# Antibody Fv variants against an OmpR/PhoB-type domain

The target is an OmpR/PhoB-type domain-containing protein from Actinomycetota: MQRRGRGAPEEVPSITVGSLVINPQQRDVRLDGVPIRLTRREFDVLAYLAGRVGRVVSRRELLTQVWQQDRIGEEQTIDVHISWLRRKLGETAAAPRFLHTVRGVGVKLVEPE

We start from this Fv, with its heavy chain (HC) and light chain (LC) each numbered sequentially: VH: QVQLQQSGPRLVRPSQTLSLTCAISGDSIFNTAVYWSWIRQSPSRGLEWLGRTYYLGKFSNYYAVSVKSRITVNPDTSRNQFTLQLNSVTPEDTALYYCARETFGRTTDYYLDYWGQGTLVTVSS VL: QSALTQPASVSGSPGQSITISCTGTSSDIDDLDSLSWYQQHPDKAPKVLLYDVSKRPSGVSSRFSGSKSGNTASLTISGLQAEDQADYHCSSLGNDGSWVFGGGTKLTVL

Predicted starting complex, target first:
Amino acid sequence: MQRRGRGAPEEVPSITVGSLVINPQQRDVRLDGVPIRLTRREFDVLAYLAGRVGRVVSRRELLTQVWQQDRIGEEQTIDVHISWLRRKLGETAAAPRFLHTVRGVGVKLVEPE
Amino acid sequence: QVQLQQSGPRLVRPSQTLSLTCAISGDSIFNTAVYWSWIRQSPSRGLEWLGRTYYLGKFSNYYAVSVKSRITVNPDTSRNQFTLQLNSVTPEDTALYYCARETFGRTTDYYLDYWGQGTLVTVSS
Amino acid sequence: QSALTQPASVSGSPGQSITISCTGTSSDIDDLDSLSWYQQHPDKAPKVLLYDVSKRPSGVSSRFSGSKSGNTASLTISGLQAEDQADYHCSSLGNDGSWVFGGGTKLTVL
Repeated sequence: MQRRGRGAPEEVPSITVGSLVINPQQRDVRLDGVPIRLTRREFDVLAYLAGRVGRVVSRRELLTQVWQQDRIGEEQTIDVHISWLRRKLGETAAAPRFLHTVRGVGVKLVEPE
Repeated sequence: QVQLQQSGPRLVRPSQTLSLTCAISGDSIFNTAVYWSWIRQSPSRGLEWLGRTYYLGKFSNYYAVSVKSRITVNPDTSRNQFTLQLNSVTPEDTALYYCARETFGRTTDYYLDYWGQGTLVTVSS
Repeated sequence: QSALTQPASVSGSPGQSITISCTGTSSDIDDLDSLSWYQQHPDKAPKVLLYDVSKRPSGVSSRFSGSKSGNTASLTISGLQAEDQADYHCSSLGNDGSWVFGGGTKLTVL
């Protein structure tokens, strides 16, 4: 990277997972260069998983780490948000690309083949 | 044109189960781009969202915390309908009940675009 | 008590513009980017007027417009007409993926 292309401040760098690019500082997400608009919680879930690419993250871990107040959240809240993220990433549970459910364990974000 | 047509009893006794049906025309209960939900309205509480069912390869449900222990929303795929069951009702469940379709997309397009005609359900002895 | 607060009533005269506010008052609402507005005439179901704060579905008059500043969304009705007399509800997704509705605002056209 050249000096004239000076990057953002020395904070959290962008995360790239194949064609998916997540900028935590600006809370911006792009798929194939196209911006995707996420709610606050959709972004937080995606960013959490993107920090742990390939790792299966349980629904309980997402509730505690993203919501920080699991009194409100049931694990169904996670399922709803994963469903929304899949739709916005152009995939379905039946034909996953980035988001894979590991039955009985949780969900992981991976780079598609 | 999408139309949601409600049916069900208008009077329910306390401790019994409230049961309503929403018939879908102009769309399919299997539409993966939408969710199917129930909302109620009372003078004291205003509009309250109760829960949804939706199809993304399989049917799933999600319910409001306030009624989660008493509510069931079921698809009836053979009739292109979905139902609301609310158990152990009290007079506080007296309300005008609506079914509605929730939309969503790649942008933040979350809203309720079609509503049923409403069913006033009275819970009393 | 709702996490979205609206005034109980507003009034205006034909031809005027009025604004109805909807303010997030609880941590149960992350932001108002998914905020929608519904019009409800007596004995009728609600009908969506705006979604995503300011977008109009097909068939909704351009007299209805929306905006957001901080944690307050606003519905503006310009060129007020007698048929605008109705209840108006704001709604937003809660943090858990449920819907939250404001308490509603009764608009009277004098």

Every structure here is computed, and every effect comes from comparing predicted complexes rather than from measurement.

1. We begin with HC Ala33Asp, in CDR-H1, where the alanine just grazes target Arg87. The predicted binding is about as tight as before, so the starting Fv remains our working design. The aspartate rests against Arg87 and forms a salt bridge, but the cost of drawing both charges out of water may cancel the benefit.

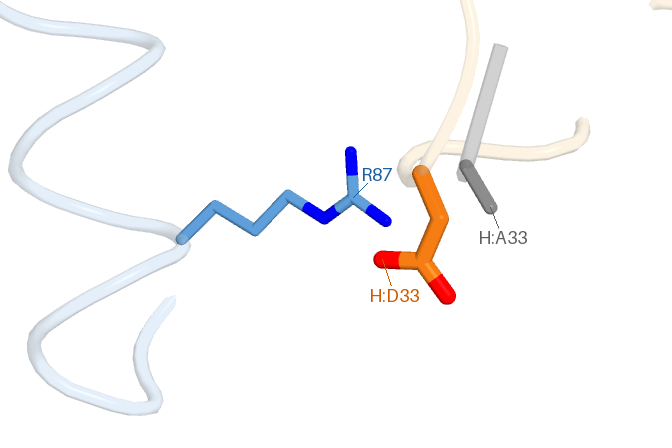
HC Ala33Asp beside target Arg87, with the old side chain gray, the new one orange and the target blue. Dashes in these pictures mark polar contacts in a single prediction; a bond that most other predictions lack is treated as absent in the text.

2. Next is HC Asp109Asn, at a CDR-H3 aspartate with no lasting target contact. In the model, this appears to boost binding greatly, and the variant becomes the working design. The asparagine lies against target Arg37 and hydrogen bonds to target Lys88. Elsewhere, HC Arg106 gains a backbone hydrogen bond to Arg37, and HC Tyr54 and Leu56 reach target Ser83 and Thr92 respectively, while HC Tyr35 and LC Asp30 lose some contacts. A neutral amide may settle more easily than a carboxylate near target Glu42, letting the neighboring loops adjust.

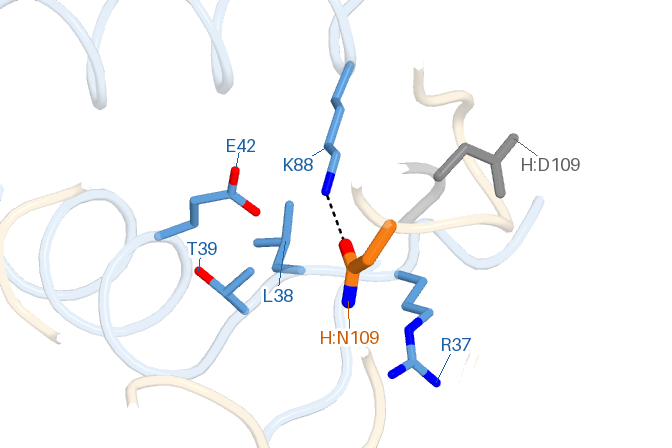
HC Asp109Asn with target Arg37, Thr39, Glu42 and Lys88.

3. LC Asp30Tyr replaces a CDR-L1 aspartate that touches target Arg41 and hydrogen bonds to target Thr39 and the backbone of Arg40 and Arg41. The predicted outcome is a large loss of binding, so we keep the aspartate. Tyrosine finds no stable contact, and although a few interactions form elsewhere, HC Tyr54 and Leu56 lose packing. A small carboxylate probably suits the exposed backbone amides and arginines at the start of this target helix in a way a bulky ring cannot.

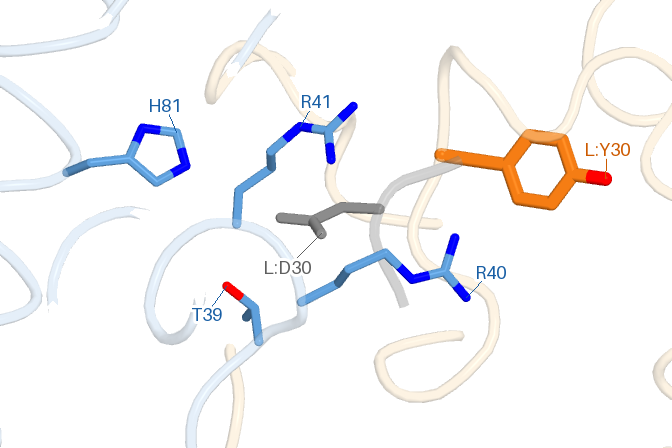
LC Asp30Tyr with target Thr39, Arg40 and Arg41.

4. HC Arg106Gln alters a CDR-H3 residue that hydrogen bonds to the target backbone at Arg37 and Lys88. The variant shows a loss in computed affinity, and arginine stays. Glutamine keeps the bond to Lys88 and leans against that residue, but the backbone pairing with Arg37 disappears. The longer arginine may help hold the loop in position for that pairing.

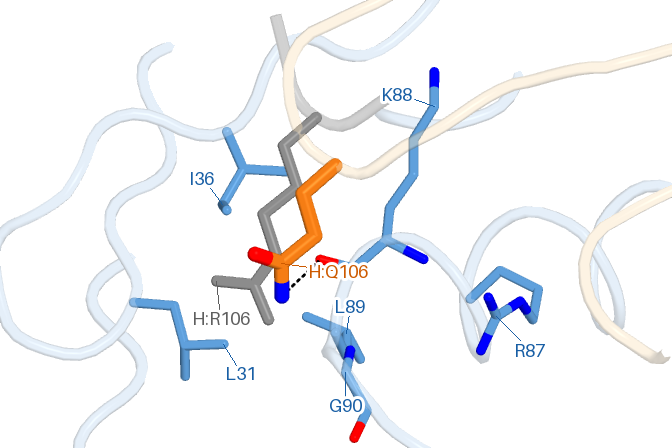
HC Arg106Gln with target Ile36, Arg87 and Lys88.

5. In CDR-H1, HC Tyr35Met replaces a ring that lies against target Trp84 and hydrogen bonds to target Ser83. Predicted binding is higher, and we carry the substitution forward. Methionine contacts both Val80 and Trp84 on the target, suggesting that a flexible, nonpolar chain fits this patch better. More distant shifts may also matter: LC Asp30 and Asp31 gain salt bridges to target Arg41 and Arg40 respectively, while some hydrogen bonds go, including that from HC Asn109 to target Lys88.

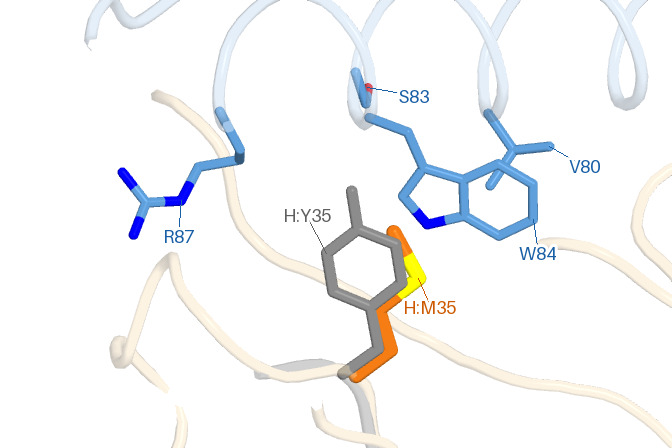
HC Tyr35Met with target Val80, Ser83 and Trp84.

6. HC Phe104Trp enlarges a CDR-H3 ring nestled against target Trp84, Arg87 and Lys88. In the modelled complex, the variant binds about as favorably as the working design, so we retain phenylalanine. Tryptophan keeps the contacts with Arg87 and Lys88 but gives up Trp84, so its extra surface seems to buy nothing.

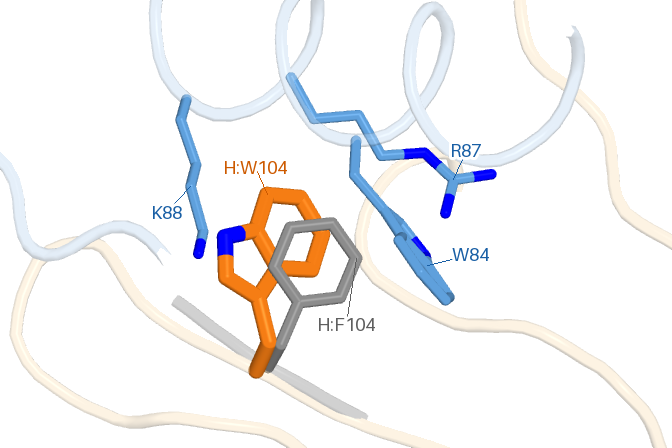
HC Phe104Trp with target Trp84, Arg87 and Lys88.

7. Further along that loop comes HC Thr107Pro, where the threonine only brushes target Arg37. We expect about equally tight binding, and threonine stays. Proline makes no persistent contact. HC Arg106 loses its backbone bond to Arg37 while HC Lys68 gains a bond to the backbone of target Gly73, perhaps an even trade.

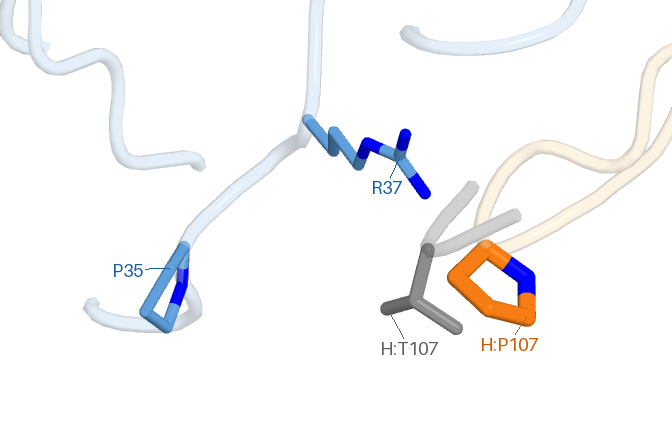
HC Thr107Pro with target Pro35 and Arg37.

8. LC Asp96Glu lengthens a CDR-L3 residue whose backbone hydrogen bonds to target Thr77. The substitution appears neutral in the calculation and is set aside. Glutamate preserves that bond and forms a salt bridge with target Arg71, but it also approaches target Glu74, so attraction and repulsion may cancel.

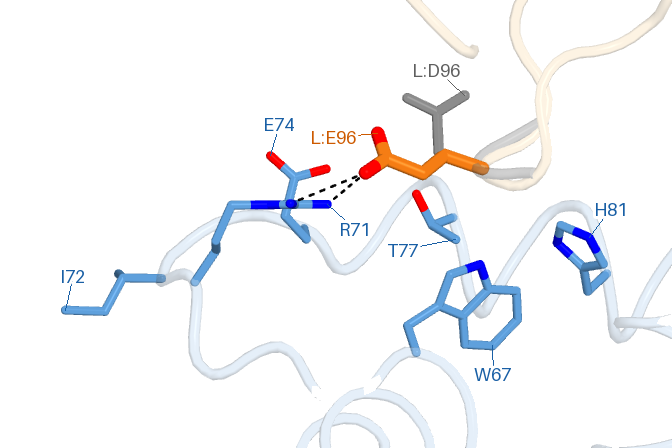
LC Asp96Glu with target Arg71, Glu74 and Thr77.

9. HC Thr32Ser removes a methyl group from a CDR-H1 residue whose backbone hydrogen bonds to target Arg87. The computed outcome is essentially no change, and we keep threonine. Serine only skims Arg87, which suggests that the bond contributes little.

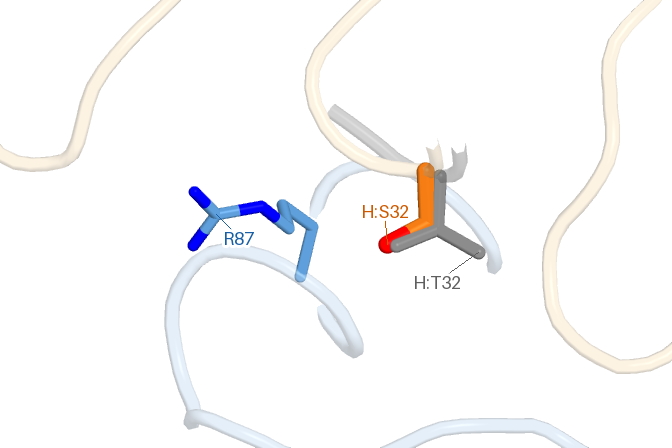
HC Thr32Ser with target Arg87.

10. HC Ala33Arg returns to the neighboring alanine, which now has no regular contact with the target. This variant shows no real change in predicted affinity, so alanine remains. Arginine also fails to engage, probably staying in solvent. Elsewhere, HC Lys68 gains a hydrogen bond to the target backbone at Gly73, and HC Arg106 loses its bond at target Lys88.

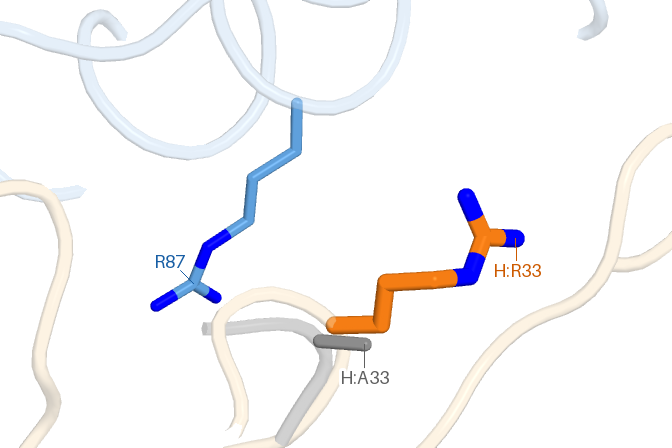
HC Ala33Arg with target Arg87.

11. LC Asp96Arg reverses the charge of the residue whose backbone binds target Thr77. Modelled binding is steady, and the working design stands. Arginine keeps that bond and adds packing against Thr77, while HC Arg106 loses its bond to the backbone of target Lys88. Charge seems to matter little at LC position 96.

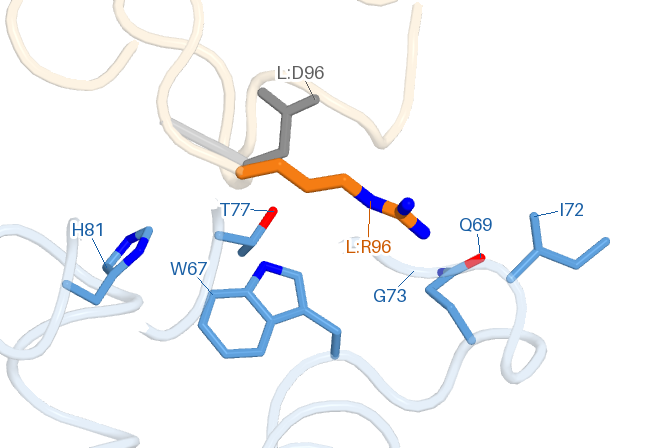
LC Asp96Arg with target Trp67, Ile72 and Thr77.

12. HC Thr107Ser trims the threonine that lightly touches target Arg37. The variant is predicted to bind about as favorably as the working design, and we leave it behind. Serine makes the same glancing contact, and LC Asp31 loses its salt bridge to target Arg40. With proline also tolerated, this HC side chain probably carries little load.

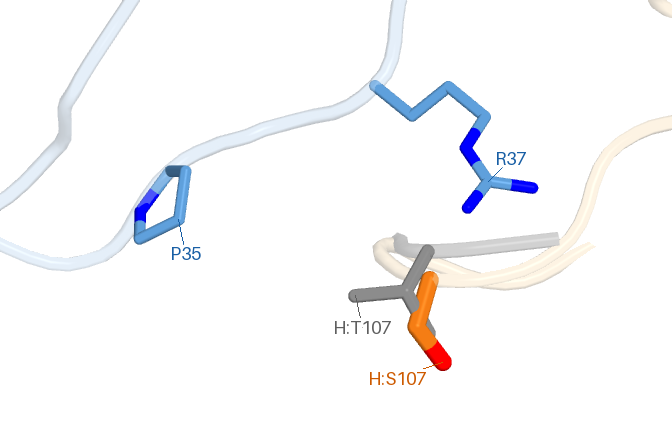
HC Thr107Ser with target Pro35 and Arg37.

13. In CDR-H2, HC Leu56Asp replaces a leucine lying against target Ser83, Arg86, Arg87 and Thr92. The substitution is expected to tighten binding, and it joins the working design. Aspartate touches target Ser83, Thr92 and Ala93, hydrogen bonding to Ser83 and the Ala93 backbone. This polar patch, bordered by arginines, likely prefers a small, negatively charged acceptor to a hydrocarbon.

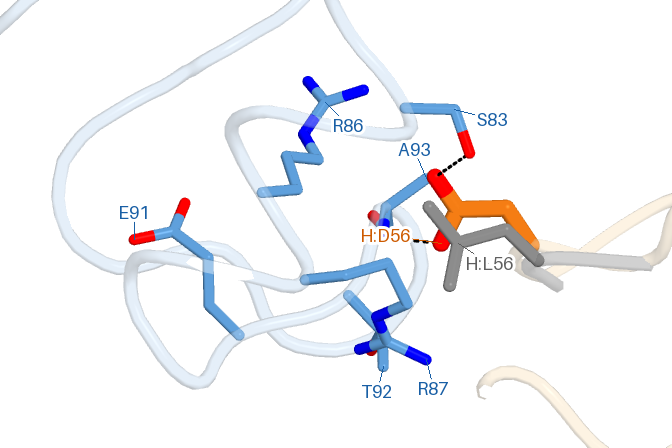
HC Leu56Asp with target Ser83, Arg86, Arg87, Thr92 and Ala93.

14. LC Asp33Gln changes a CDR-L1 residue whose backbone hydrogen bonds to target Arg37. In the model it appears neutral, so aspartate stays. Glutamine instead contacts target Thr39 and bonds to the backbone of target Arg40, with some packing gained and lost elsewhere. One set of interactions seems to stand in for the other.

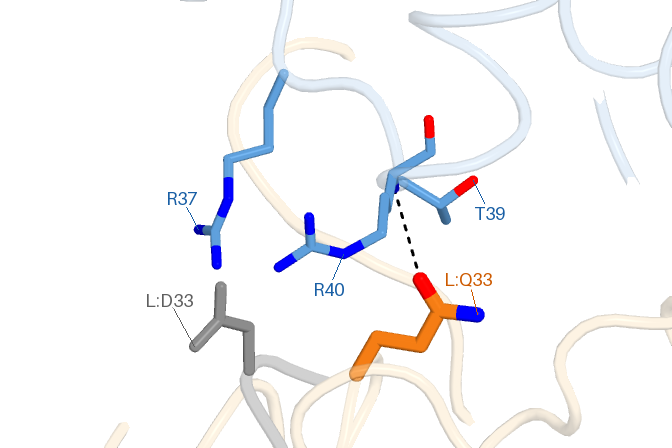
LC Asp33Gln with target Arg37, Thr39 and Arg40.

15. LC Asp96Pro puts a rigid ring where the aspartate's backbone meets target Thr77. The predicted outcome for target engagement is no appreciable change, and we keep aspartate. The hydrogen bond survives. Because proline has no amide hydrogen, that bond presumably uses its carbonyl oxygen.

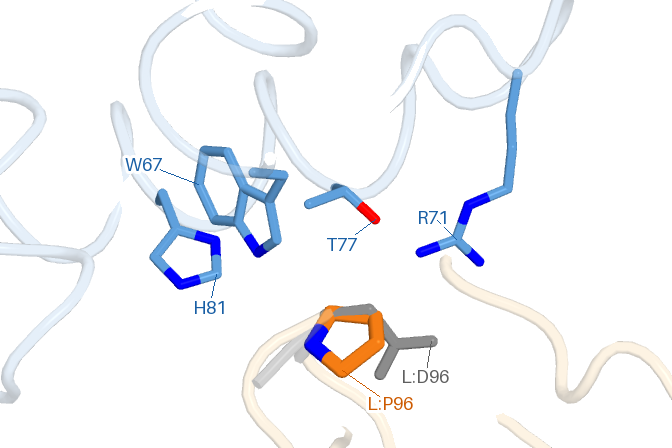
LC Asp96Pro with target Trp67, Arg71 and Thr77.

16. Next door, LC Asn95Thr replaces an asparagine that rests on target Arg41 and bonds through its backbone to target Trp67. The variant has about the same computed affinity and is not carried forward. Threonine reproduces both contacts, so the side-chain amide is probably dispensable.

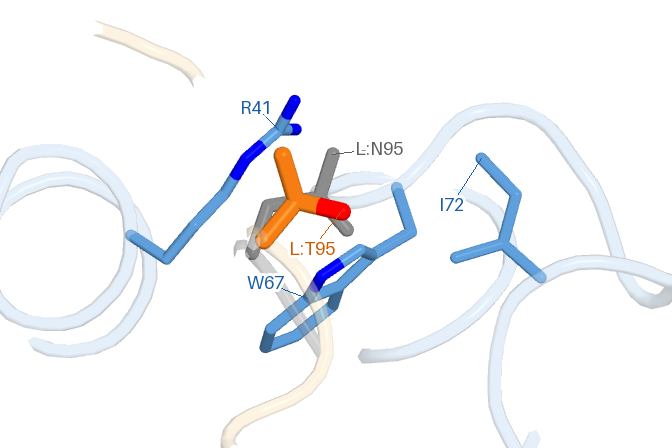
LC Asn95Thr with target Arg41, Trp67 and Ile72.

17. LC Asp96Ser places a small, neutral side chain on the backbone that binds target Thr77. Predicted binding holds steady, and the working design is unchanged. The bond persists, as it does with glutamate, arginine and proline, suggesting that this position works mainly through its backbone.

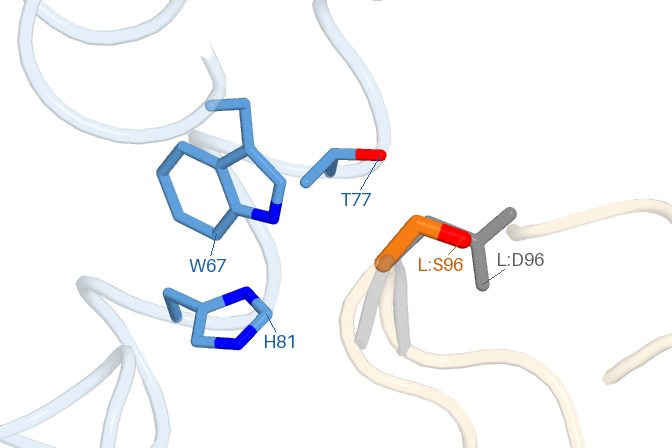
LC Asp96Ser with target Trp67, Thr77 and His81.

The best design overall is HC Tyr35Met/Leu56Asp/Asp109Asn, which has a confidently modelled interface and is predicted to bind far better than the starting Fv: VH: QVQLQQSGPRLVRPSQTLSLTCAISGDSIFNTAVMWSWIRQSPSRGLEWLGRTYYDGKFSNYYAVSVKSRITVNPDTSRNQFTLQLNSVTPEDTALYYCARETFGRTTNYYLDYWGQGTLVTVSS VL: QSALTQPASVSGSPGQSITISCTGTSSDIDDLDSLSWYQQHPDKAPKVLLYDVSKRPSGVSSRFSGSKSGNTASLTISGLQAEDQADYHCSSLGNDGSWVFGGGTKLTVL

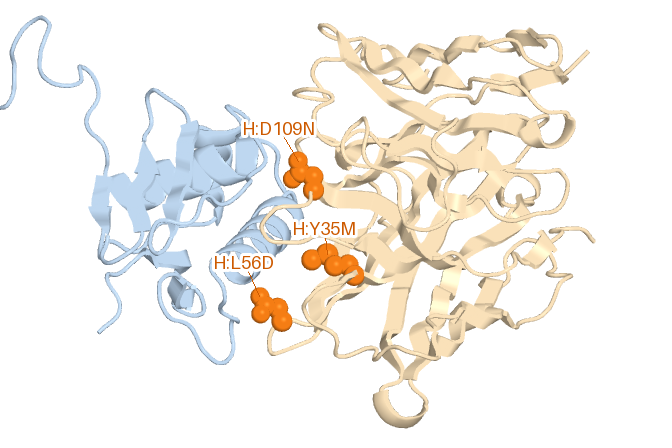
The final complex, with the target pale blue, the binder pale orange and the side chains that differ from the start as orange spheres.

So what does this target want? The predictions favor nonpolar packing around target Val80 and Trp84, with flexible methionine preferred to tyrosine at HC 35. HC Tyr54, Tyr62, Phe104 and Tyr110, together with LC Leu93, complete that surface, although of these only Phe104 is varied here. At the polar edge, by target Ser83 and Ala93, the predictions favor a short hydrogen-bond acceptor, aspartate, at HC 56.

Around target Arg37 and Lys88, they favor neutral asparagine at HC 109, the largest single gain, and a long arginine at HC 106. At target Thr39 to Arg41, they favor a small acidic side chain at LC 30.

The choices to avoid, on these predictions, are tyrosine at LC 30, glutamine at HC 106 and aspartate at HC 109: even on this arginine-rich surface, negative charge helps only in the places that fit it. HC 32, 33 and 107 and LC 33, 95 and 96 tolerate the substitutions tried without any clear benefit, even when a new salt bridge forms.